The surface this binder covers runs from a few β-strands, across a loop, to one face of a helix, mixing acidic side chains with small nonpolar patches. It belongs to a HicB-like antitoxin domain-containing protein from Fastidiosibacteraceae, and the sequence may be just one domain of that protein. Every structure and outcome here is a computed estimate, and none has been measured.

Target: MRGDLMKYNINIQEDSNGEYLVTFPDVPEAVTTVEKLTELHTQAADALVSAFDFYIEDKKPIPIPQNIGVDYITLPVGLAAKVYLYNEWLASNLKKTDIASKIGIAPSNLDRLFNLRYRSKIEAIEQALGAFDKHLDIRVI

Starting binder: MSEEEIKEAQKGILEKALKEIKENPEFFENEFWRKVYEKAAEKGIPPENLGAEELVEILSPSDFAAFLKALRRFRRR

The binder is a 77-residue miniprotein that meets the target mainly through helices 1 and 4. Each round makes substitutions in the working design, the best one so far, and is judged against it. The substituted residues are always the binder's, and the residues they touch are the target's.

Ile13 in helix 1 rests on Glu29 and Phe54, while Lys69 in helix 4 lies against Thr33, hydrogen-bonding to its side chain and backbone. After Ile13Val and Lys69Arg, how well is the binder predicted to bind?

Probably better than before, and this becomes the working design. Val13 keeps the same partners, and Arg69 keeps the hydrogen bonds with less packing. The shorter valine may fit more comfortably, but this round cannot separate the two substitutions.

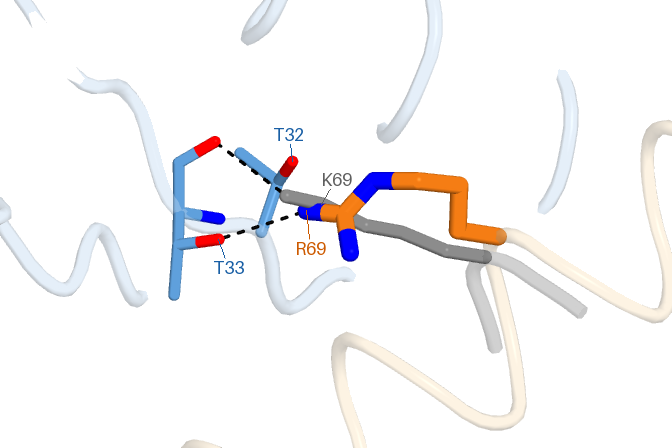
Lys69Arg beside the target's Thr32 and Thr33, with the old side chain gray, the new one orange and target residues blue. The close-ups each come from a single predicted structure, whose polar contacts are dashed; some don't hold up in repeat predictions, and the text doesn't count them.

Met1, at the binder's tip, leans on Pro28, and Val13 sits against Glu29 and Phe54. Is predicted binding lower or higher after Met1Val and Val13Phe?

Much lower, and the model cannot place the binder reliably. A phenyl ring may be too bulky for the space valine fills, though shortening Met1 could also contribute.

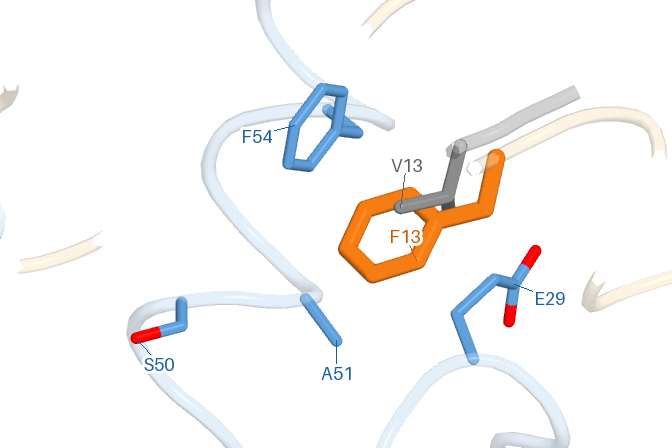
Val13Phe with the target's Glu29, Ser50, Ala51 and Phe54.

Gln10 in helix 1 hydrogen-bonds to the backbone of Pro28. Which tag fits the prediction for Gln10Leu: better, worse or tie?

Worse, by a wide margin. Leu10 touches Pro28, but its hydrocarbon side chain cannot hydrogen-bond. Ala9 also leaves Glu29, and Pro61 leaves Leu21, suggesting that the glutamine helps position the whole binder.

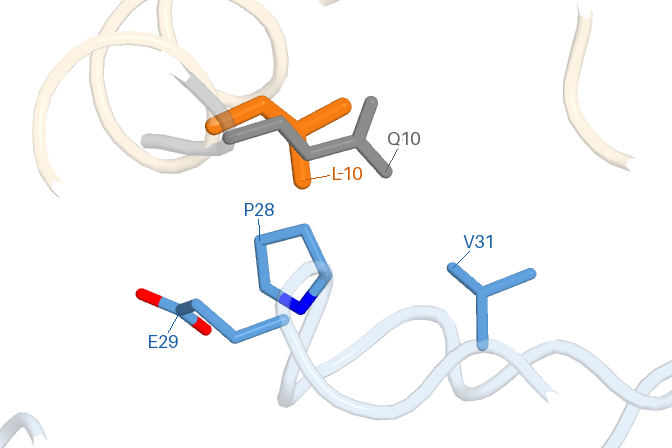
Gln10Leu with the target's Pro28, Glu29 and Val31.

Val13 nestles against Glu29 and Phe54. How would Val13Ile, restoring the original residue, change the modelled engagement with the target?

It weakens engagement greatly. Ile13 reaches the same partners, but nearby Ala9 loses Glu29, so the extra carbon may nudge helix 1 away from the target's loop. This isolates position 13: with Arg69 present, the prediction clearly prefers valine.

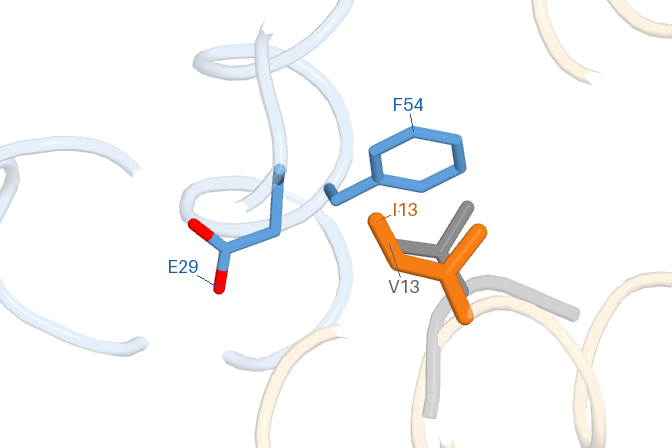
Val13Ile with the target's Glu29 and Phe54.

Ala65 in helix 4 lies against Val31 and Thr32, and Arg69 hydrogen-bonds to Thr33. True or false: with Ala65Lys and Arg69Glu, the binder is predicted to bind less well than the working design?

True, far less well, and no dependable pose emerges. Lysine may not fit where alanine's methyl group sits, and glutamate brings negative charge toward an acidic target. Either could be responsible.

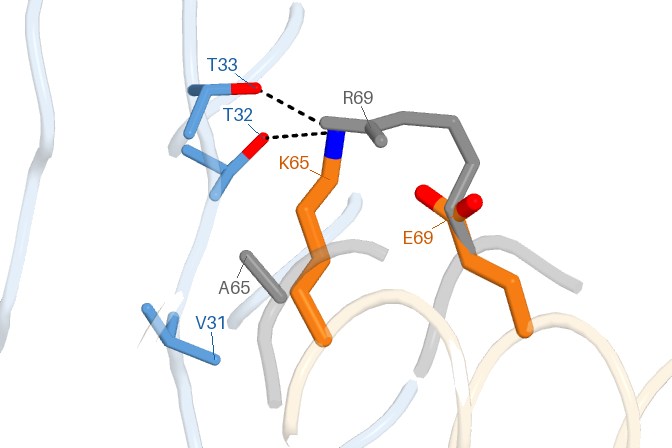
Ala65Lys and Arg69Glu with the target's Val31, Thr32 and Thr33.

Ala65 touches Val31 and Thr32, and Leu68 also meets Val31. Farther along helix 4, Arg76 forms a salt bridge with Asp46 but sits near the similarly charged Arg117. Would Ala65Phe, Leu68Phe and Arg76Met tighten or loosen the predicted grip?

Loosen it, severely, leaving the binder's position uncertain. The added rings may crowd the strand around Val31. Methionine removes both the repulsion and the salt bridge, and its own effect is unknown.

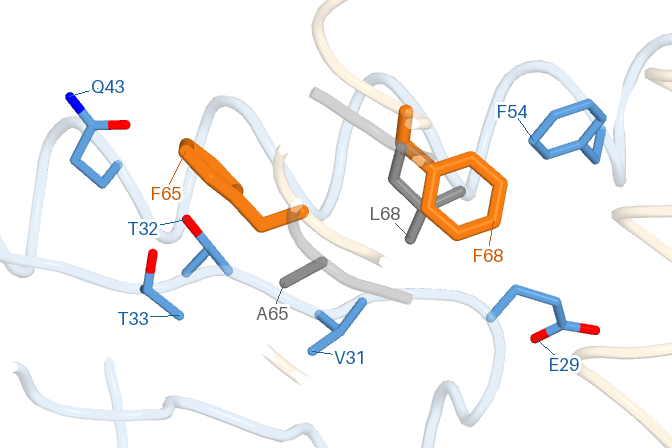
Ala65Phe and Leu68Phe with the target's Glu29, Val31, Thr32, Thr33 and Phe54.

Arg69 bonds to Thr33, Leu71 rests on Phe54, and Arg76 pairs with Asp46. After Arg69His, Leu71Asn and Arg76Asp, how well is the binder expected to bind?

Probably much less well than before, with no trustworthy pose. Histidine may fall short of Thr33, polar asparagine is a poor match for Phe54, and aspartate could repel Asp46 even if it suits Arg117.

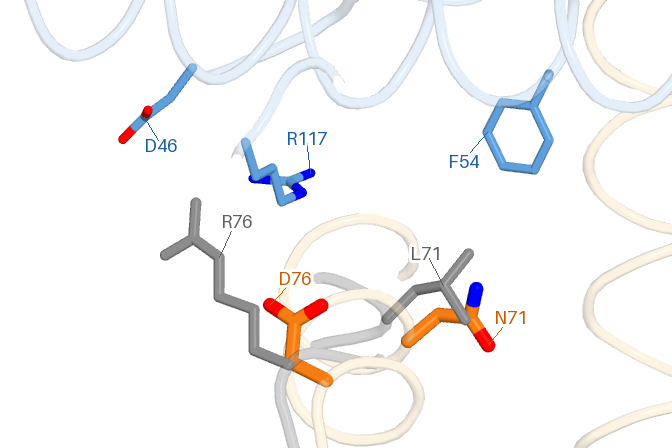
Arg76Asp and Leu71Asn with the target's Asp46, Phe54 and Arg117.

Ile6 in helix 1 touches Pro28, Gln10 bonds to that proline's backbone, and Ala65 faces Val31 and Thr32. Is computed binding lower or higher after Ile6Leu, Gln10Tyr and Ala65Val?

Far lower, and the complex is too uncertain to read contacts from. Tyrosine probably cannot reproduce glutamine's hydrogen bond, and branched valine needs more room than alanine. Neither effect can be separated from that of Ile6Leu.

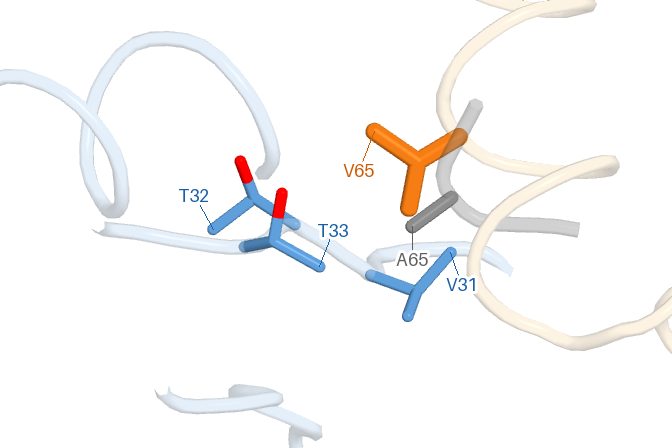
Ala65Val with the target's Val31, Thr32 and Thr33.

Ala65 and Leu68 both contact Val31, and Arg76 lies between Asp46 and Arg117. Is the variant with Ala65Val, Leu68Phe and Arg76Ala predicted to be better, worse or a tie?

Much worse, again without a settled pose. Every enlargement of Ala65 so far belongs to a losing variant, which hints at a tight fit, but each comes with other substitutions.

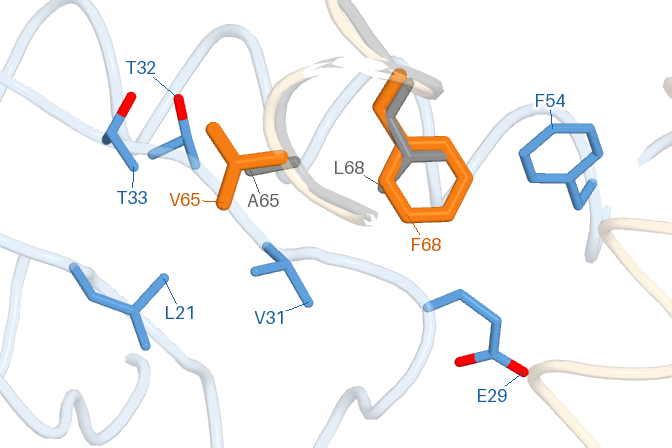
Ala65Val and Leu68Phe, laid onto the working design's pose, with the target's Leu21, Val31, Thr32 and Phe54.

Arg72 in helix 4 forms a salt bridge with Asp46 and lies against Ser50. How would Arg72Tyr change the predicted engagement?

It weakens engagement sharply. Tyr72 looks well connected, hydrogen-bonding to Asp46 and Arg117 and touching both, along with Ser50. Yet the charge pairing is gone, Leu71 loses Phe54, and Arg76 loses its salt bridge to Asp46. The new contacts apparently cannot replace a flexible, positive side chain here.

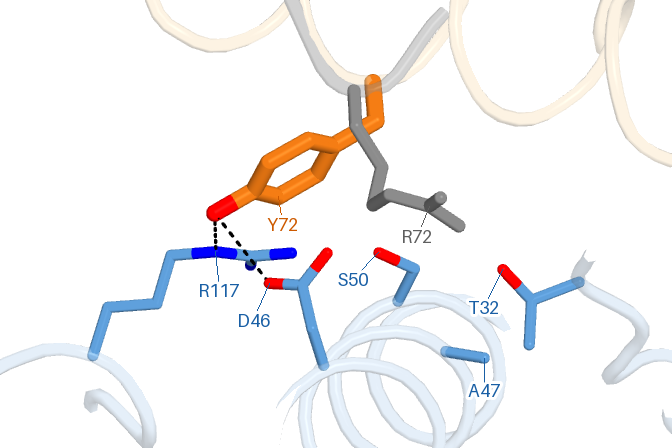
Arg72Tyr with the target's Asp46, Ala47, Ser50 and Arg117.

Pro61, at the start of helix 4, sits on Leu21, and Arg75, near the other end, pairs with Glu57. True or false: with Pro61Met and Arg75Ala, modelled binding falls below that of the working design?

True, it falls a long way, and no convincing placement remains. Proline suits the first turn of a helix and may hold it in shape, while alanine cannot form a salt bridge. Both ends of the helix may suffer.

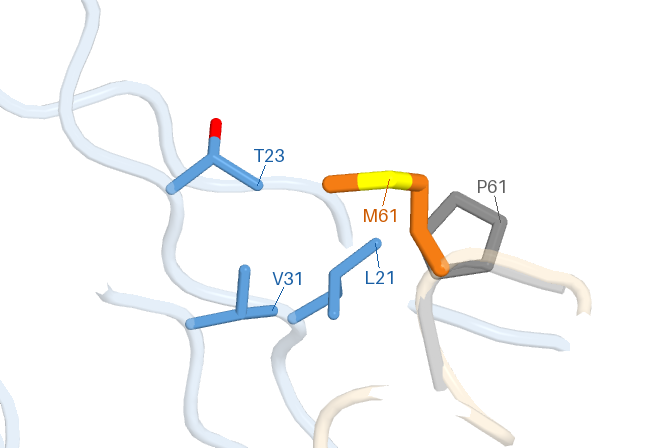
Pro61Met with the target's Leu21, Thr23 and Val31.

Ser60, in the loop before helix 4, has no lasting target contact. Ser62 only grazes Asp15, Leu21 and Thr33, and Phe64 rests on Val31. Would Ser60Thr, Ser62Arg and Phe64Tyr tighten or loosen the computed grip?

Tighten it, and all three are carried into the working design. Arg62 forms salt bridges with Asp15 and Glu19. Tyr64 stays on Val31 and adds a hydrogen bond to the Glu29 backbone. Thr60 still makes no steady contact, and Leu68 loses its packing against Val31. The new polar contacts plausibly explain the gain, although no substitution is tested alone.

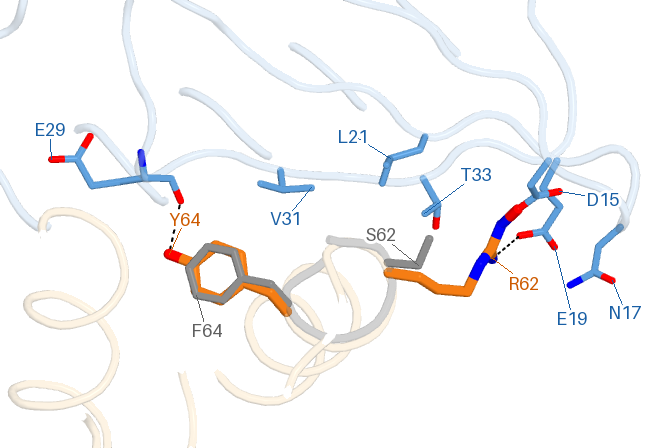
Ser62Arg and Phe64Tyr with the target's Asp15, Glu19, Glu29 and Val31.

Ala9 in helix 1 fits against Pro28 and Glu29, Pro61 meets Leu21, and Arg62 pairs with Asp15 and Glu19. After Ala9Asn, Pro61Tyr and Arg62His, how well is the binder predicted to bind?

Probably far less well than before, and its location becomes unclear. Histidine is short and mostly uncharged, so it is unlikely to sustain the salt bridges. Asparagine and tyrosine may also overfill close-fitting sites.

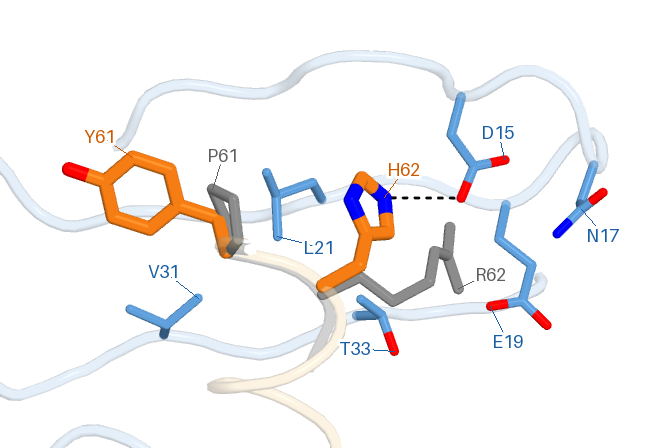
Arg62His and Pro61Tyr with the target's Asp15, Glu19, Leu21 and Val31.

Ala17 in helix 1 makes no consistent contact with the target. Is predicted binding lower or higher after Ala17Ser?

Higher, and Ser17 joins the working design. The serine merely brushes Phe54, while Arg76 loses its salt bridge with Asp46. The contacts do not explain the gain, but they suggest that this bridge is dispensable.

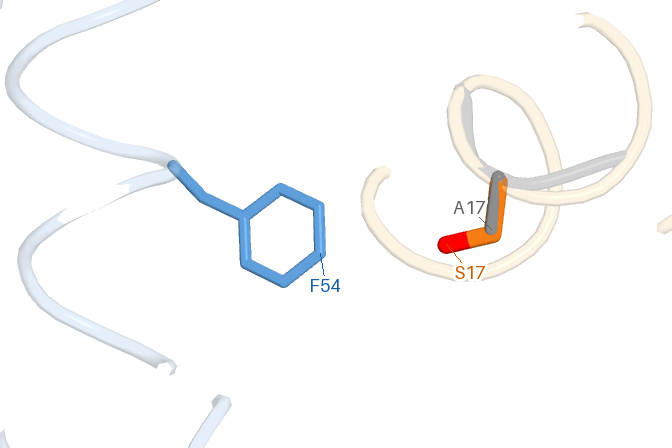
Ala17Ser with the target's Phe54.

Ala65 contacts Val31 and Thr32, Arg69 hydrogen-bonds to Thr33, and Arg72 pairs with Asp46 while touching Ser50. Should the prediction for Ala65Asp, Arg69Lys and Arg72Tyr be tagged better, worse or tie?

Worse, by a lot. Asp65 keeps only Thr32, Lys69 finds no steady partner, and Tyr72 rests only on Arg117. Elsewhere, Gln10 loses its hydrogen bond, Lys16 its bridge to Glu57, and Arg75 its packing on Phe54, suggesting that the binder shifts. Arg72Tyr is already costly alone, so the others' shares are uncertain, especially as Lys69 does reach Thr33 in the starting design.

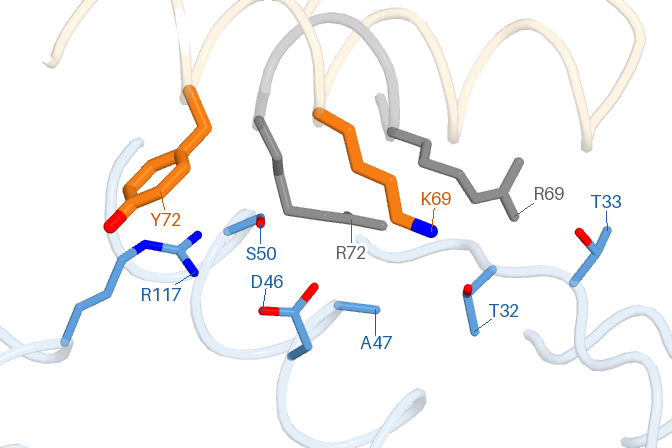
Arg72Tyr and Arg69Lys with the target's Thr33, Asp46, Ser50 and Arg117.

Gln10 bonds to the Pro28 backbone, Pro61 lies on Leu21, and Leu68 now only skims Glu29 and Val31. How would Gln10Asp, Pro61Val and Leu68Phe change the expected engagement?

They weaken it greatly, and the model offers no reliable arrangement. Aspartate, unlike glutamine, cannot normally donate a hydrogen bond, and it brings negative charge near Glu29. The other substitutions may add to the damage.

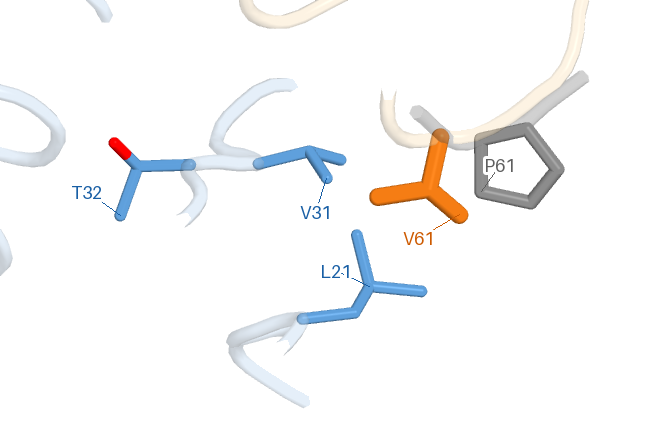
Pro61Val, laid onto the working design's pose, with the target's Leu21, Val31 and Thr32.

Met1 touches Pro28, Leu71 and Arg75 both lie against Phe54, and Arg75 also pairs with Glu57. True or false: with Met1Glu, Leu71Glu and Arg75Lys, the binder is predicted to bind less well than the working design?

True, much less well. Glu1 touches Pro25 instead, and neither Glu71 nor Lys75 keeps a steady contact. Glutamate probably suits neither the Phe54 ring nor its acidic neighbors. Lysine preserves the charge at 75, but in this combination that does not save the salt bridge.

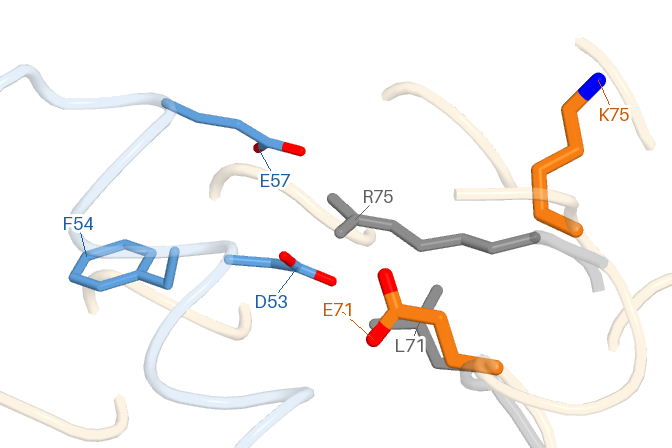
Arg75Lys and Leu71Glu with the target's Asp53, Phe54 and Glu57.

Lys16 in helix 1 lies along Phe54 and Glu57 and forms salt bridges with Glu57 and Asp58. Would Lys16Ile tighten or loosen the modelled grip?

Neither, likely, so the working design keeps Lys16. Ile16 retains the contact with Phe54 but gives up the salt bridges, while Arg76 regains its bridge to Asp46. Nonpolar packing may be what counts most at 16, or the loss and gain may cancel.

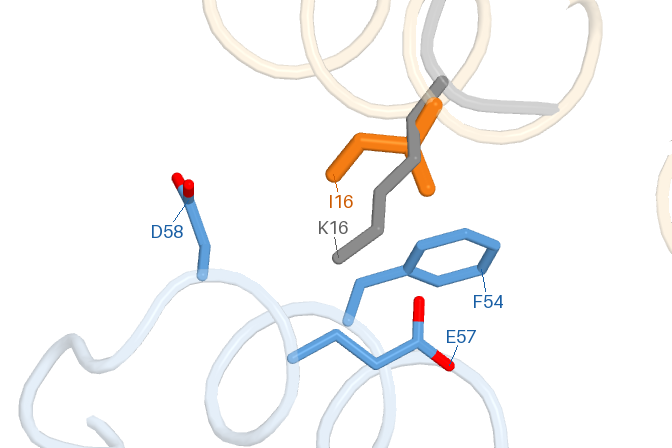
Lys16Ile with the target's Phe54, Glu57 and Asp58.

The best design overall carries Ile13Val, Ala17Ser, Ser60Thr, Ser62Arg, Phe64Tyr and Lys69Arg. It is predicted to bind far better than the starting binder, and its interface is modelled with confidence.

Final binder: MSEEEIKEAQKGVLEKSLKEIKENPEFFENEFWRKVYEKAAEKGIPPENLGAEELVEILTPRDYAAFLRALRRFRRR

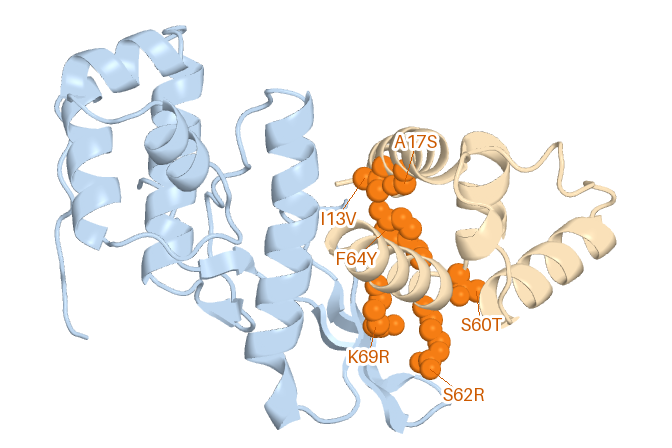
The whole final complex, with the target pale blue, the binder pale orange and side chains that differ from the start as orange spheres.

What does this target want from a binder? The predictions favor compact nonpolar packing supported by well-placed hydrogen bonds and positive charges. The firmest evidence comes from single substitutions: glutamine at binder position 10 for the target's Pro28 backbone, valine at 13 against Glu29 and Phe54, and arginine at 72 for Asp46. Serine at 17 is also favored, for unclear reasons, while 16 accepts lysine or isoleucine against Phe54.

With less certainty, since these positions change only in groups, the predictions favor arginine at 62 for Asp15 and Glu19, tyrosine at 64 for Val31 and the Glu29 backbone, and arginine at 69 for Thr33 and at 75 for Glu57. They also favor keeping Met1, Ile6 and Ala9 on Pro28, Pro61 on Leu21, Ala65 on Val31 and Thr32, and Leu71 on Phe54. They disfavor extra bulk at 13, 65 and 68, polar residues at 71, new acidic side chains along this already acidic surface, and trading away the hydrogen bond at 10 or the salt bridge at 72 for more packing.